Q: The target is a stability determinant domain-containing protein from Pseudoxanthomonas.

Target sequence: MIRLFLDSEWANDALRELVSLALVSEDGEHVFYAERDPLPGMPSSFVRESVYPLLDRGEAAMKDSAMTHALRSFLEPLGDCEVFADAPLDFSMLSRVWKGRDRTSPEPPFRTRLAREGNLMPSVERYFELNPDHRALRHHALVDAMALRSAWIVENYSLDGDVGSATSYDPCYDEWLLAKVGAARADPRSSIPHETVMEKLRKRLEAMKAERDDH

Starting minibinder: MTERERRRRATQFVDRVLARVHRAAVKYRLNSEQTADLLLDQLEPEALGYDFSDGNIALMLAFVDRFQ

Folding the sequences together gives this model.
């Protein structure tokens, strides 16, 4: 069963007309993104000012029948899917696109699961705090779906010693761990503040990415 | 190799590294500085072999942030 992370944007709360829809798989390998064309004509002020300017348009812009076809073509090869979103309306939007205007539609290959708002919302907010370039694109459905994915993955790493999937660790794990135990035996003592640690880490990771590109 | 395949390989590598670092960080109660050091130790020897995305970097930052 493949896990997918869903976000959608809609024009206003009165008519709830779809603007855009995104799905991203847990492993990052499967991405769907589509925008409705034409766009809803009566967006709220927020949607007009904060959503419409971020839209890709071009090839992402689809009339309703094309979007239904594209969504079915994306989902059907994946087999059974579990779809996560932070609001029930996202699932309604997904179902509308899947069904389209057909009098009969195939059974959807997905089950829906509401992400736990209390556990994930702080992690989503922190994701955007740590990634200002992504925050500038907040309310783009694909960017928001990627943030939900990241928050969910991070929240599945337990901090209390039970890792859930510990039985599937690398056979070389014990050797690596023993070497690191020798290096990390003293009580942890941070000589720099956490936020400085995070900024240094970001710079180092970006440098590794840039070094690869220059290579 | 295609861009899609390069992204897949990078994501899989990141997932393996995070699992290793998580186990050590929890078992030995590492703080964020120590966890970041272990993460980089696992990445740096092989980093040139992988085409990391901005999403991969964002995930690794969010991960280390948990170990304040």
């Amino acid at each position: 069963m493949i896990r997918l992370f869903l976000d959608s944007e809609w024009a206003n709360d009165a008519l709830r007309e779809l603007v855009s829809l995104a799905l991203v798989s847990e492993d990052g390998e499967h991405v769907f993104y589509a925008e409705r064309d034409p766009l809803p004509g009566m967006p709220s002020s927020f949607v007009r000012e904060s959503v419409y300017p971020l839209l890709d348009r071009g090839e992402a812009a689809m009339k309703d029948s094309a979007m239904t076809h594209a969504l079915r073509s994306f989902l059907e090869p994946l087999g059974d899917c579990e779809v996560f979103a932070d609001a029930p309306l996202d699932f309604s939007m997904l179902s509308r696109v899947w069904k389209g205007r057909d009098r009969t539609s195939p059974e959807p290959p997905f089950r829906t699961r509401l992400a736990r708002e209390g556990n994930l919302m702080p992690s989503v907010e922190r994701y955007f705090e740590l990634n200002p370039d992504h925050r500038a694109l907040r309310h783009h459905a694909l960017v928001d779906a990627m943030a939900l994915r990241s928050a969910w993955i991070v929240e599945n790493y337990s901090l209390d010693g039970d890792v859930g999937s510990a039985t599937s660790y690398d056979p070389c794990y014990d050797e690596w761990l023993l070497a690191k135990v020798g290096a990390a035996r003293a009580d942890p003592r941070s000589s720099i503040p956490h936020e400085t640690v995070m900024e240094k880490l970001r710079k180092r990771l970006e440098a590794m990415k840039a070094e690869r590109d220059d290579h | 190799m295609t861009e899609r395949e390069r992204r897949r390989r990078a994501t899989q590598f990141v997932d393996r590294v995070l699992a290793r670092v998580h186990r050590a960080a929890v078992k030995y109660r590492l703080n964020s500085e120590q966890t970041a050091d272990l993460l980089l130790d696992q990445l740096e020897p092989e980093a040139l072999g992988y085409d990391f995305s901005d999403g991969n970097i964002a995930l690794m930052l969010a991960f280390v942030d948990r170990f304040q």

A: All structures and binding effects discussed here are computed predictions, not measurements.

Q: Quick sanity check on binder leucine 18 to valine with leucine 40 to aspartate: gain, loss, or wash?

A: A predicted loss, so the starting design stays. In binder helix 2, Leu40 rests against target Leu201 and Arg204. Aspartate forms a salt bridge with Arg204 but gives up Leu201, perhaps a poor trade. Binder position 18 also loses a faint contact and the pose shifts, so neither mutation takes the blame alone.

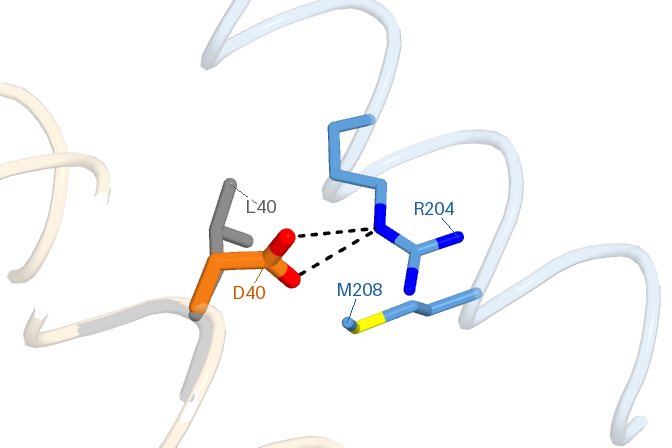
Leucine 40 to aspartate near target Arg204 and Met208, with the old side chain gray, the new one orange and target residues blue. These views use one predicted model apiece and draw its polar contacts as dashes; a bond that most other predictions lack is treated as absent in the text.

Q: Does arginine 7 to asparagine with arginine 66 to tyrosine weaken or strengthen binding?

A: It greatly weakens predicted binding. In binder helix 3, Arg66 hydrogen-bonds to the backbone of target Val154 and lies against Val154 and Leu159, whereas tyrosine finds no lasting partner. Binder Arg7 only grazes target Glu29, so position 66 seems the likelier cause, though it isn't isolated.

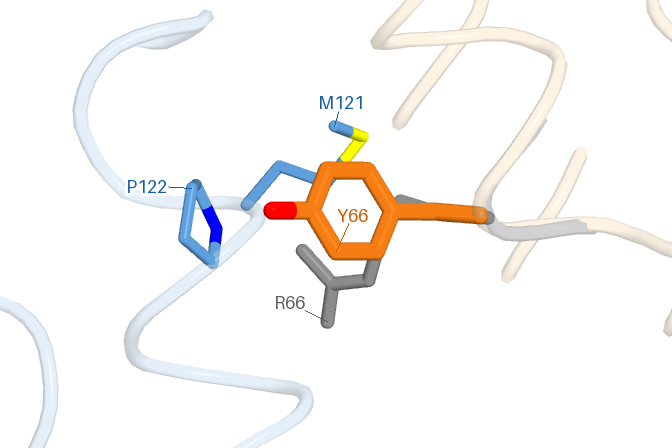
Arginine 66 to tyrosine, with target Met121 and Pro122.

Q: Is binding impaired by valine 21 to threonine with glutamate 33 to glutamine?

A: No, it's predicted to be preserved, though neither mutation is carried forward. Binder position 21 has no stable contact either way. Gln33 keeps glutamate's place against target Ile192 and Val197 and adds a hydrogen bond to the Ile192 backbone, while some packing elsewhere disappears.

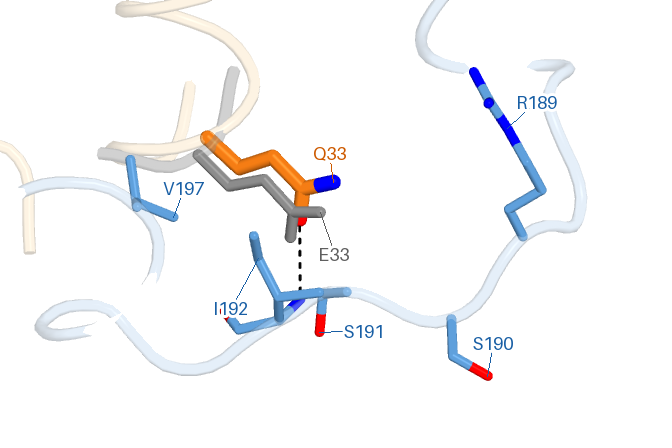
Glutamate 33 to glutamine, with target Ile192 and Val197.

Q: Leucine 61 to glutamate: gain, loss, or wash?

A: A large predicted loss. Binder Leu61 nestles among target Met198, Leu201, Arg202 and Leu205, and with glutamate the binder cannot be placed reliably. Burying a charge in this mostly oily patch probably costs too much, even with an arginine nearby.

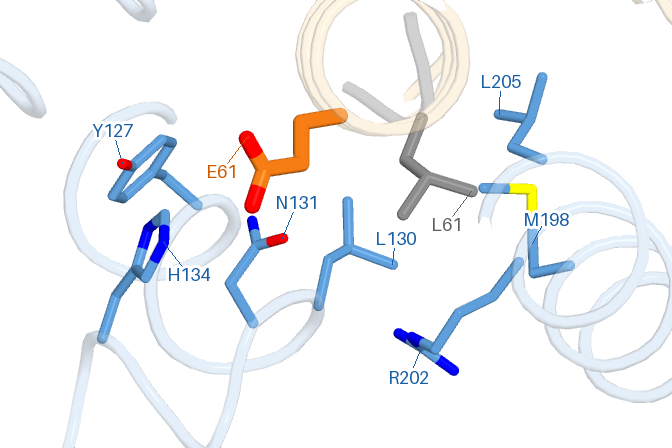
Leucine 61 to glutamate, overlaid on the earlier pose, with target Met198, Arg202 and Leu205.

Q: Does phenylalanine 52 to leucine weaken or strengthen binding?

A: Neither; predicted binding is steady, and phenylalanine stays. Either side chain in this binder loop only brushes target Lys209, which suggests that the aromatic ring contributes little to the interface.

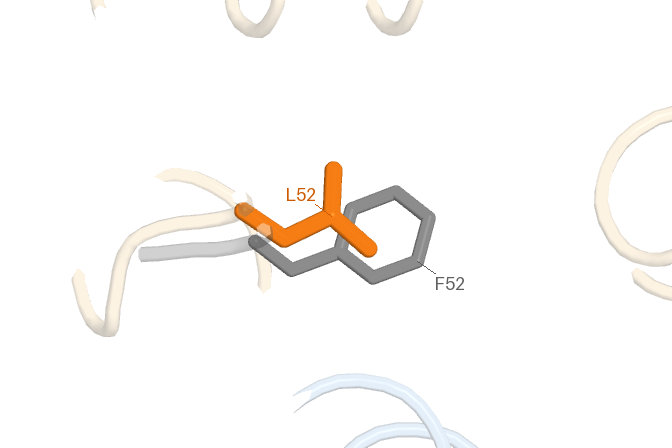
Phenylalanine 52 to leucine, with no target residue close enough to draw.

Q: Is binding impaired by glutamine 42 to histidine with aspartate 54 to glycine?

A: Not at all; it's predicted to be enhanced, and this becomes the best design so far. In binder helix 2, Gln42 leans on target Trp176. Histidine keeps that contact and adds packing and a hydrogen bond with target Tyr173, so a polar ring seems to suit this aromatic patch. Glycine removes binder Asp54's marginal contacts with target His134 and Lys209. The pose shifts too, and the credit belongs to the pair.

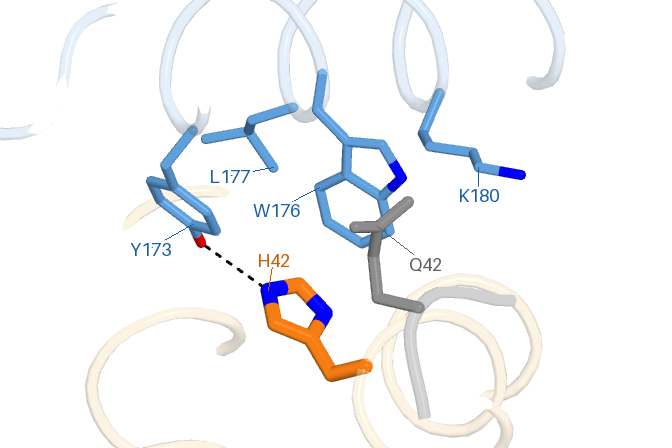
Glutamine 42 to histidine, with target Tyr173 and Trp176.

Q: Building on that, arginine 20 to isoleucine with tyrosine 28 to methionine: gain, loss, or wash?

A: A large computed loss, which the local contacts don't explain. In binder helix 1, Ile20 still meets target Tyr173, and Met28 keeps target Leu178 and Val181 while adding Leu177 and Arg185. The binder does move, losing packing against target Lys180 and a hydrogen bond to Arg212, so the cost may lie elsewhere.

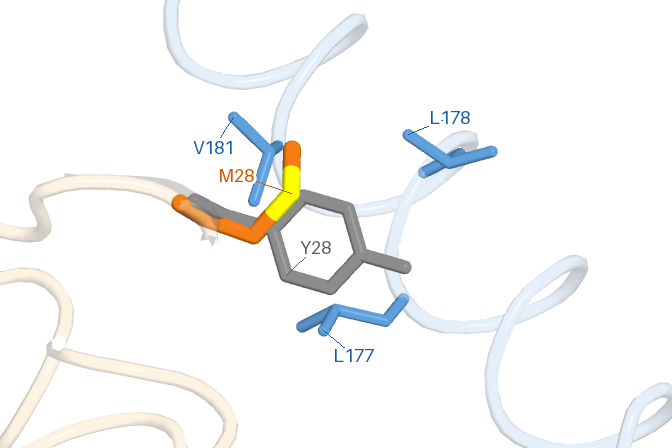
Tyrosine 28 to methionine, with target Leu177, Leu178 and Val181.

Q: Does glutamate 33 to glutamine alone weaken or strengthen binding?

A: Neither; it holds steady in the prediction, and glutamate stays. In this background, both residues hydrogen-bond to the backbone of target Ile192 and sit against Ile192 and Val197. The negative charge appears dispensable.

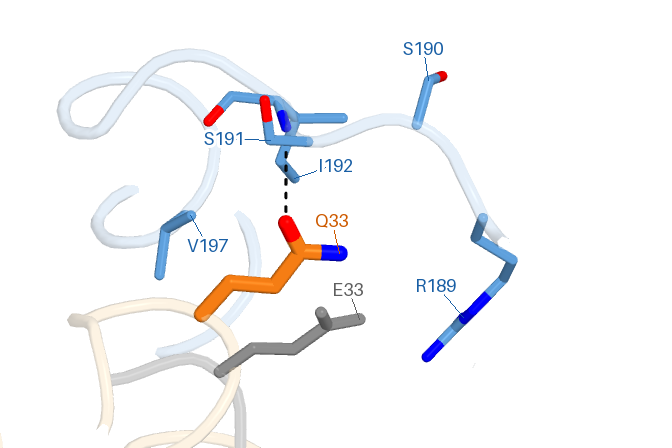
Glutamate 33 to glutamine, with target Ser191, Ile192 and Val197.

Q: Is binding impaired by leucine 59 to histidine?

A: No, modelled binding is preserved, and the mutation isn't kept. In the best design so far, binder Leu59 has left its starting partners, target Ser150 and Ile153, and only skims Asn131. Histidine makes no persistent contact, so there seems little to gain or lose.

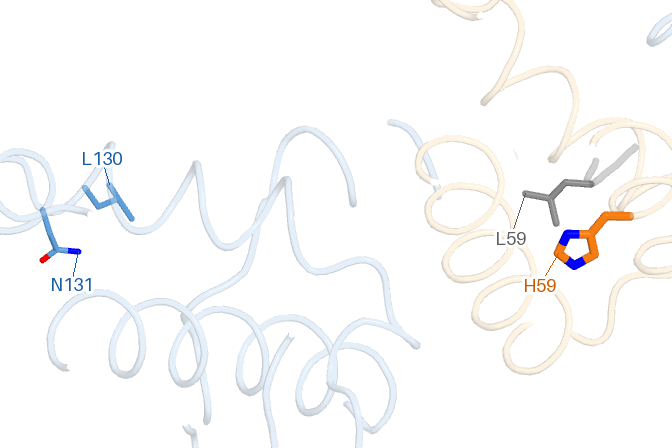
Leucine 59 to histidine, with target Leu130 and Asn131.

Q: Quick check on glutamine 12 to arginine: gain, loss, or wash?

A: A predicted wash, so glutamine stays. In binder helix 1, Gln12 is just within reach of the target loop from Asp27 to Glu29. Arginine might seem a match for those acidic residues, but it forms no stable contact.

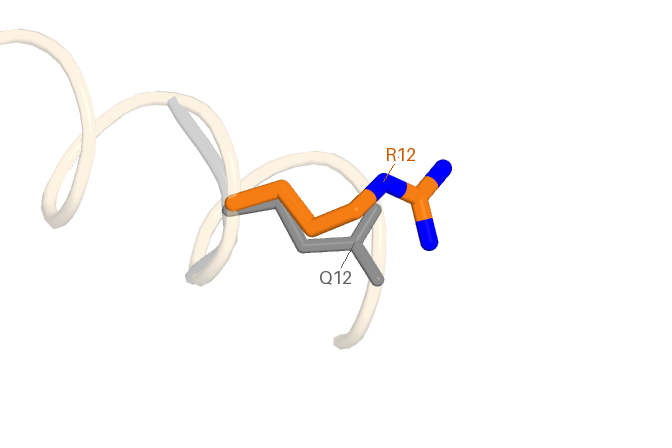
Glutamine 12 to arginine, with no target residue near enough to show.

Q: Does tyrosine 28 to histidine weaken or strengthen binding?

A: Neither; expected binding is about the same, and tyrosine remains. The smaller ring keeps target Val181 but lets go of Leu178. New contacts elsewhere, including binder Leu30 against target Arg185, may compensate.

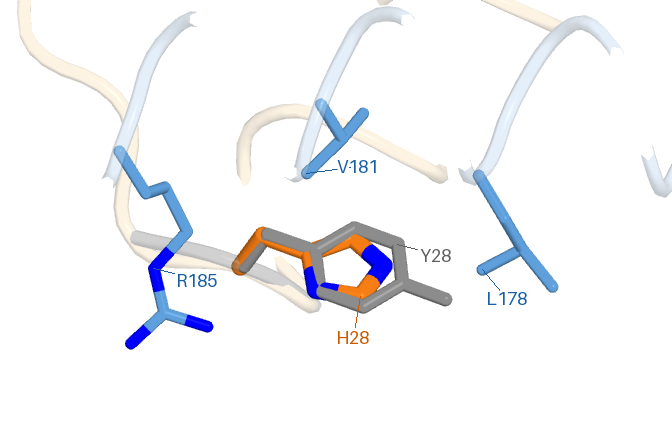
Tyrosine 28 to histidine, with target Leu178, Val181 and Arg185.

Q: Is binding impaired by serine 32 to threonine with glutamate 44 to tryptophan?

A: Yes, predicted binding is impaired. In binder helix 2, Thr32 retains serine's hydrogen bond to target His194 and adds contact with Val197. Binder Trp44 still lies against target Met208 but cannot make glutamate's salt bridge to Arg204. That lost charge pair is a plausible cause, though the two mutations aren't separated.

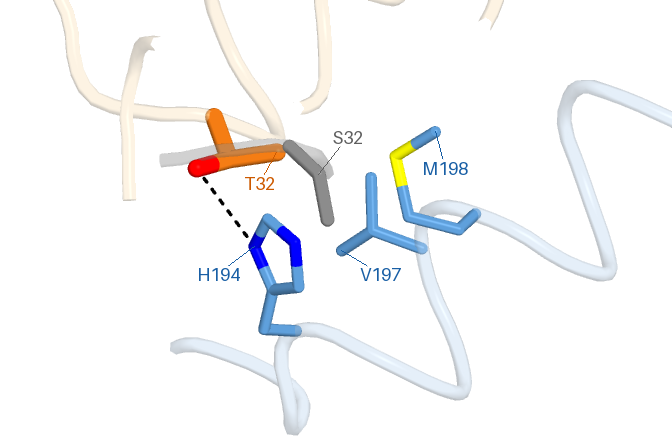
Serine 32 to threonine, with target His194, Val197 and Met198.

Q: Leucine 38 to phenylalanine: gain, loss, or wash?

A: A large predicted loss. Leu38, in binder helix 2, fits against target Leu177, and the phenylalanine variant has no dependable bound arrangement. Both side chains are hydrophobic, so the ring's bulk or shape is the likely problem.

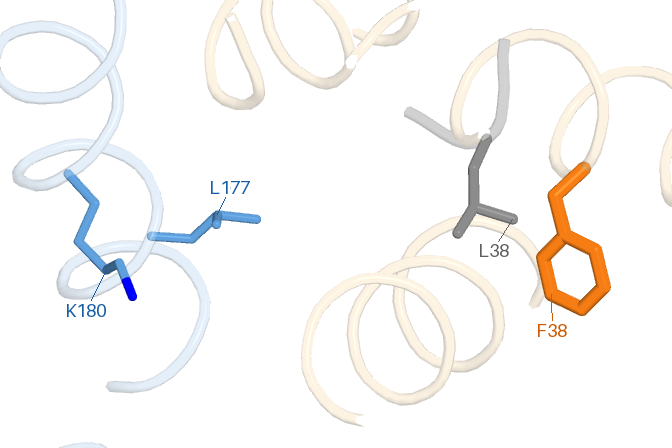
Leucine 38 to phenylalanine, with target Leu177 and Lys180.

Q: Does isoleucine 57 to leucine weaken or strengthen binding?

A: Neither; computed binding is steady, and isoleucine stays. From binder helix 3, both isomers cover target Leu205, Glu206 and Lys209. This spot apparently tolerates different branching in a hydrophobic side chain of the same size.

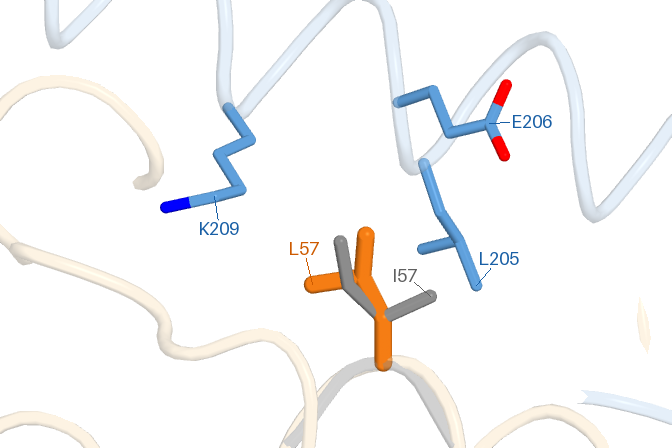
Isoleucine 57 to leucine, with target Leu205, Glu206 and Lys209.

Q: Is binding impaired by leucine 38 to tyrosine?

A: Yes, severely, in the prediction. Where binder Leu38 sits against target Leu177, tyrosine leaves the binder's placement uncertain. Phenylalanine does the same without a hydroxyl, which points to the large, flat ring as the difficulty.

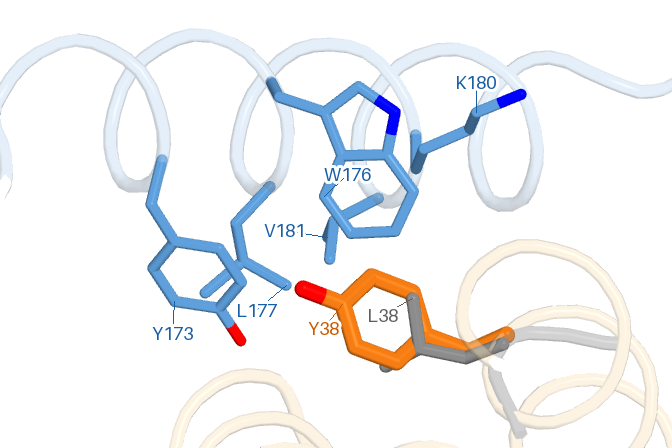
Leucine 38 to tyrosine, overlaid on the earlier pose, with target Trp176, Leu177 and Lys180.

Q: Quick sanity check on alanine 62 to leucine: gain, loss, or wash?

A: A large predicted gain, making this the best design so far. In binder helix 3, Ala62 scarcely reaches target Leu130. Leucine extends to target Arg126, Tyr127, Ser150 and Val154, probably filling space between target helices that a methyl group leaves empty. The pose adjusts, bringing binder Ala58 back against target Tyr127 and binder Leu59 back against target Ser150.

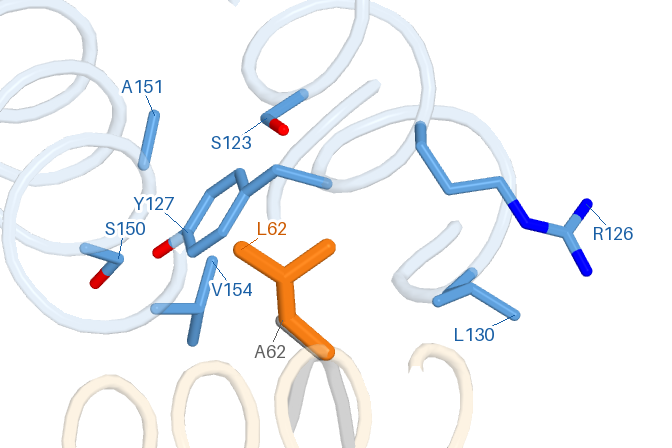
Alanine 62 to leucine, with target Arg126, Tyr127, Ser150 and Val154.

Q: With binder Leu62 in place, does leucine 59 to histidine weaken or strengthen binding?

A: It strengthens predicted binding and is kept. Binder Leu59 now rests on target Ser150 and Ile153; histidine preserves both contacts and adds a hydrogen bond to Ser150. The backbone of binder Gly54 and Gly55 also gains hydrogen bonds to target Asn131, Tyr127 and His134, although a few other contacts go. The same mutation is neutral without binder Leu62, which probably positions histidine beside a partner.

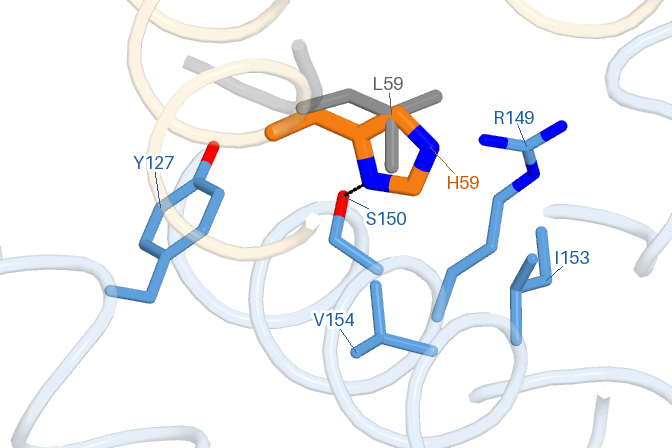
Leucine 59 to histidine, with target Ser150 and Ile153.

Q: Which design comes out best overall?

A: The one combining glutamine 42 to histidine, aspartate 54 to glycine, alanine 62 to leucine and leucine 59 to histidine. It is predicted to bind far better than the start, with a confidently modelled interface.

Final sequence: MTERERRRRATQFVDRVLARVHRAAVKYRLNSEQTADLLLDHLEPEALGYDFSGGNIAHMLLFVDRFQ

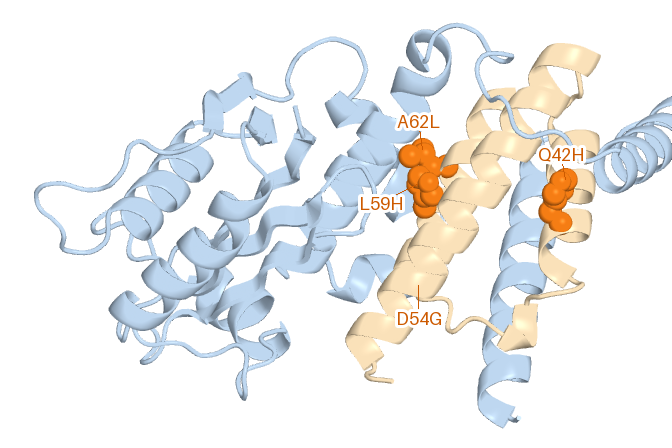
The final complex, with the target pale blue, the binder pale orange and side chains that differ from the start as orange spheres.

Q: What does this target want from a binder?

A: The predictions favor aliphatic packing from binder helix 3, with Leu61 against target Met198, Leu201 and Leu205, and Leu62 reaching target Tyr127 and Val154. Once that packing is present, they favor histidine at binder position 59, hydrogen-bonding to target Ser150.

In binder helix 2, they favor Leu38 against target Leu177. On the less direct evidence of paired mutations, they also favor binder His42 beside target Tyr173 and Trp176, together with binder Gly54, and keeping binder Leu40 on target Leu201, binder Glu44 paired with target Arg204, and binder Arg66 against target Val154.

Binder positions 12, 33, 52 and 57 tolerate the replacements tried, without benefit. The predictions argue against a negative charge at 61, aromatic rings at 38, and isoleucine at 20 combined with methionine at 28.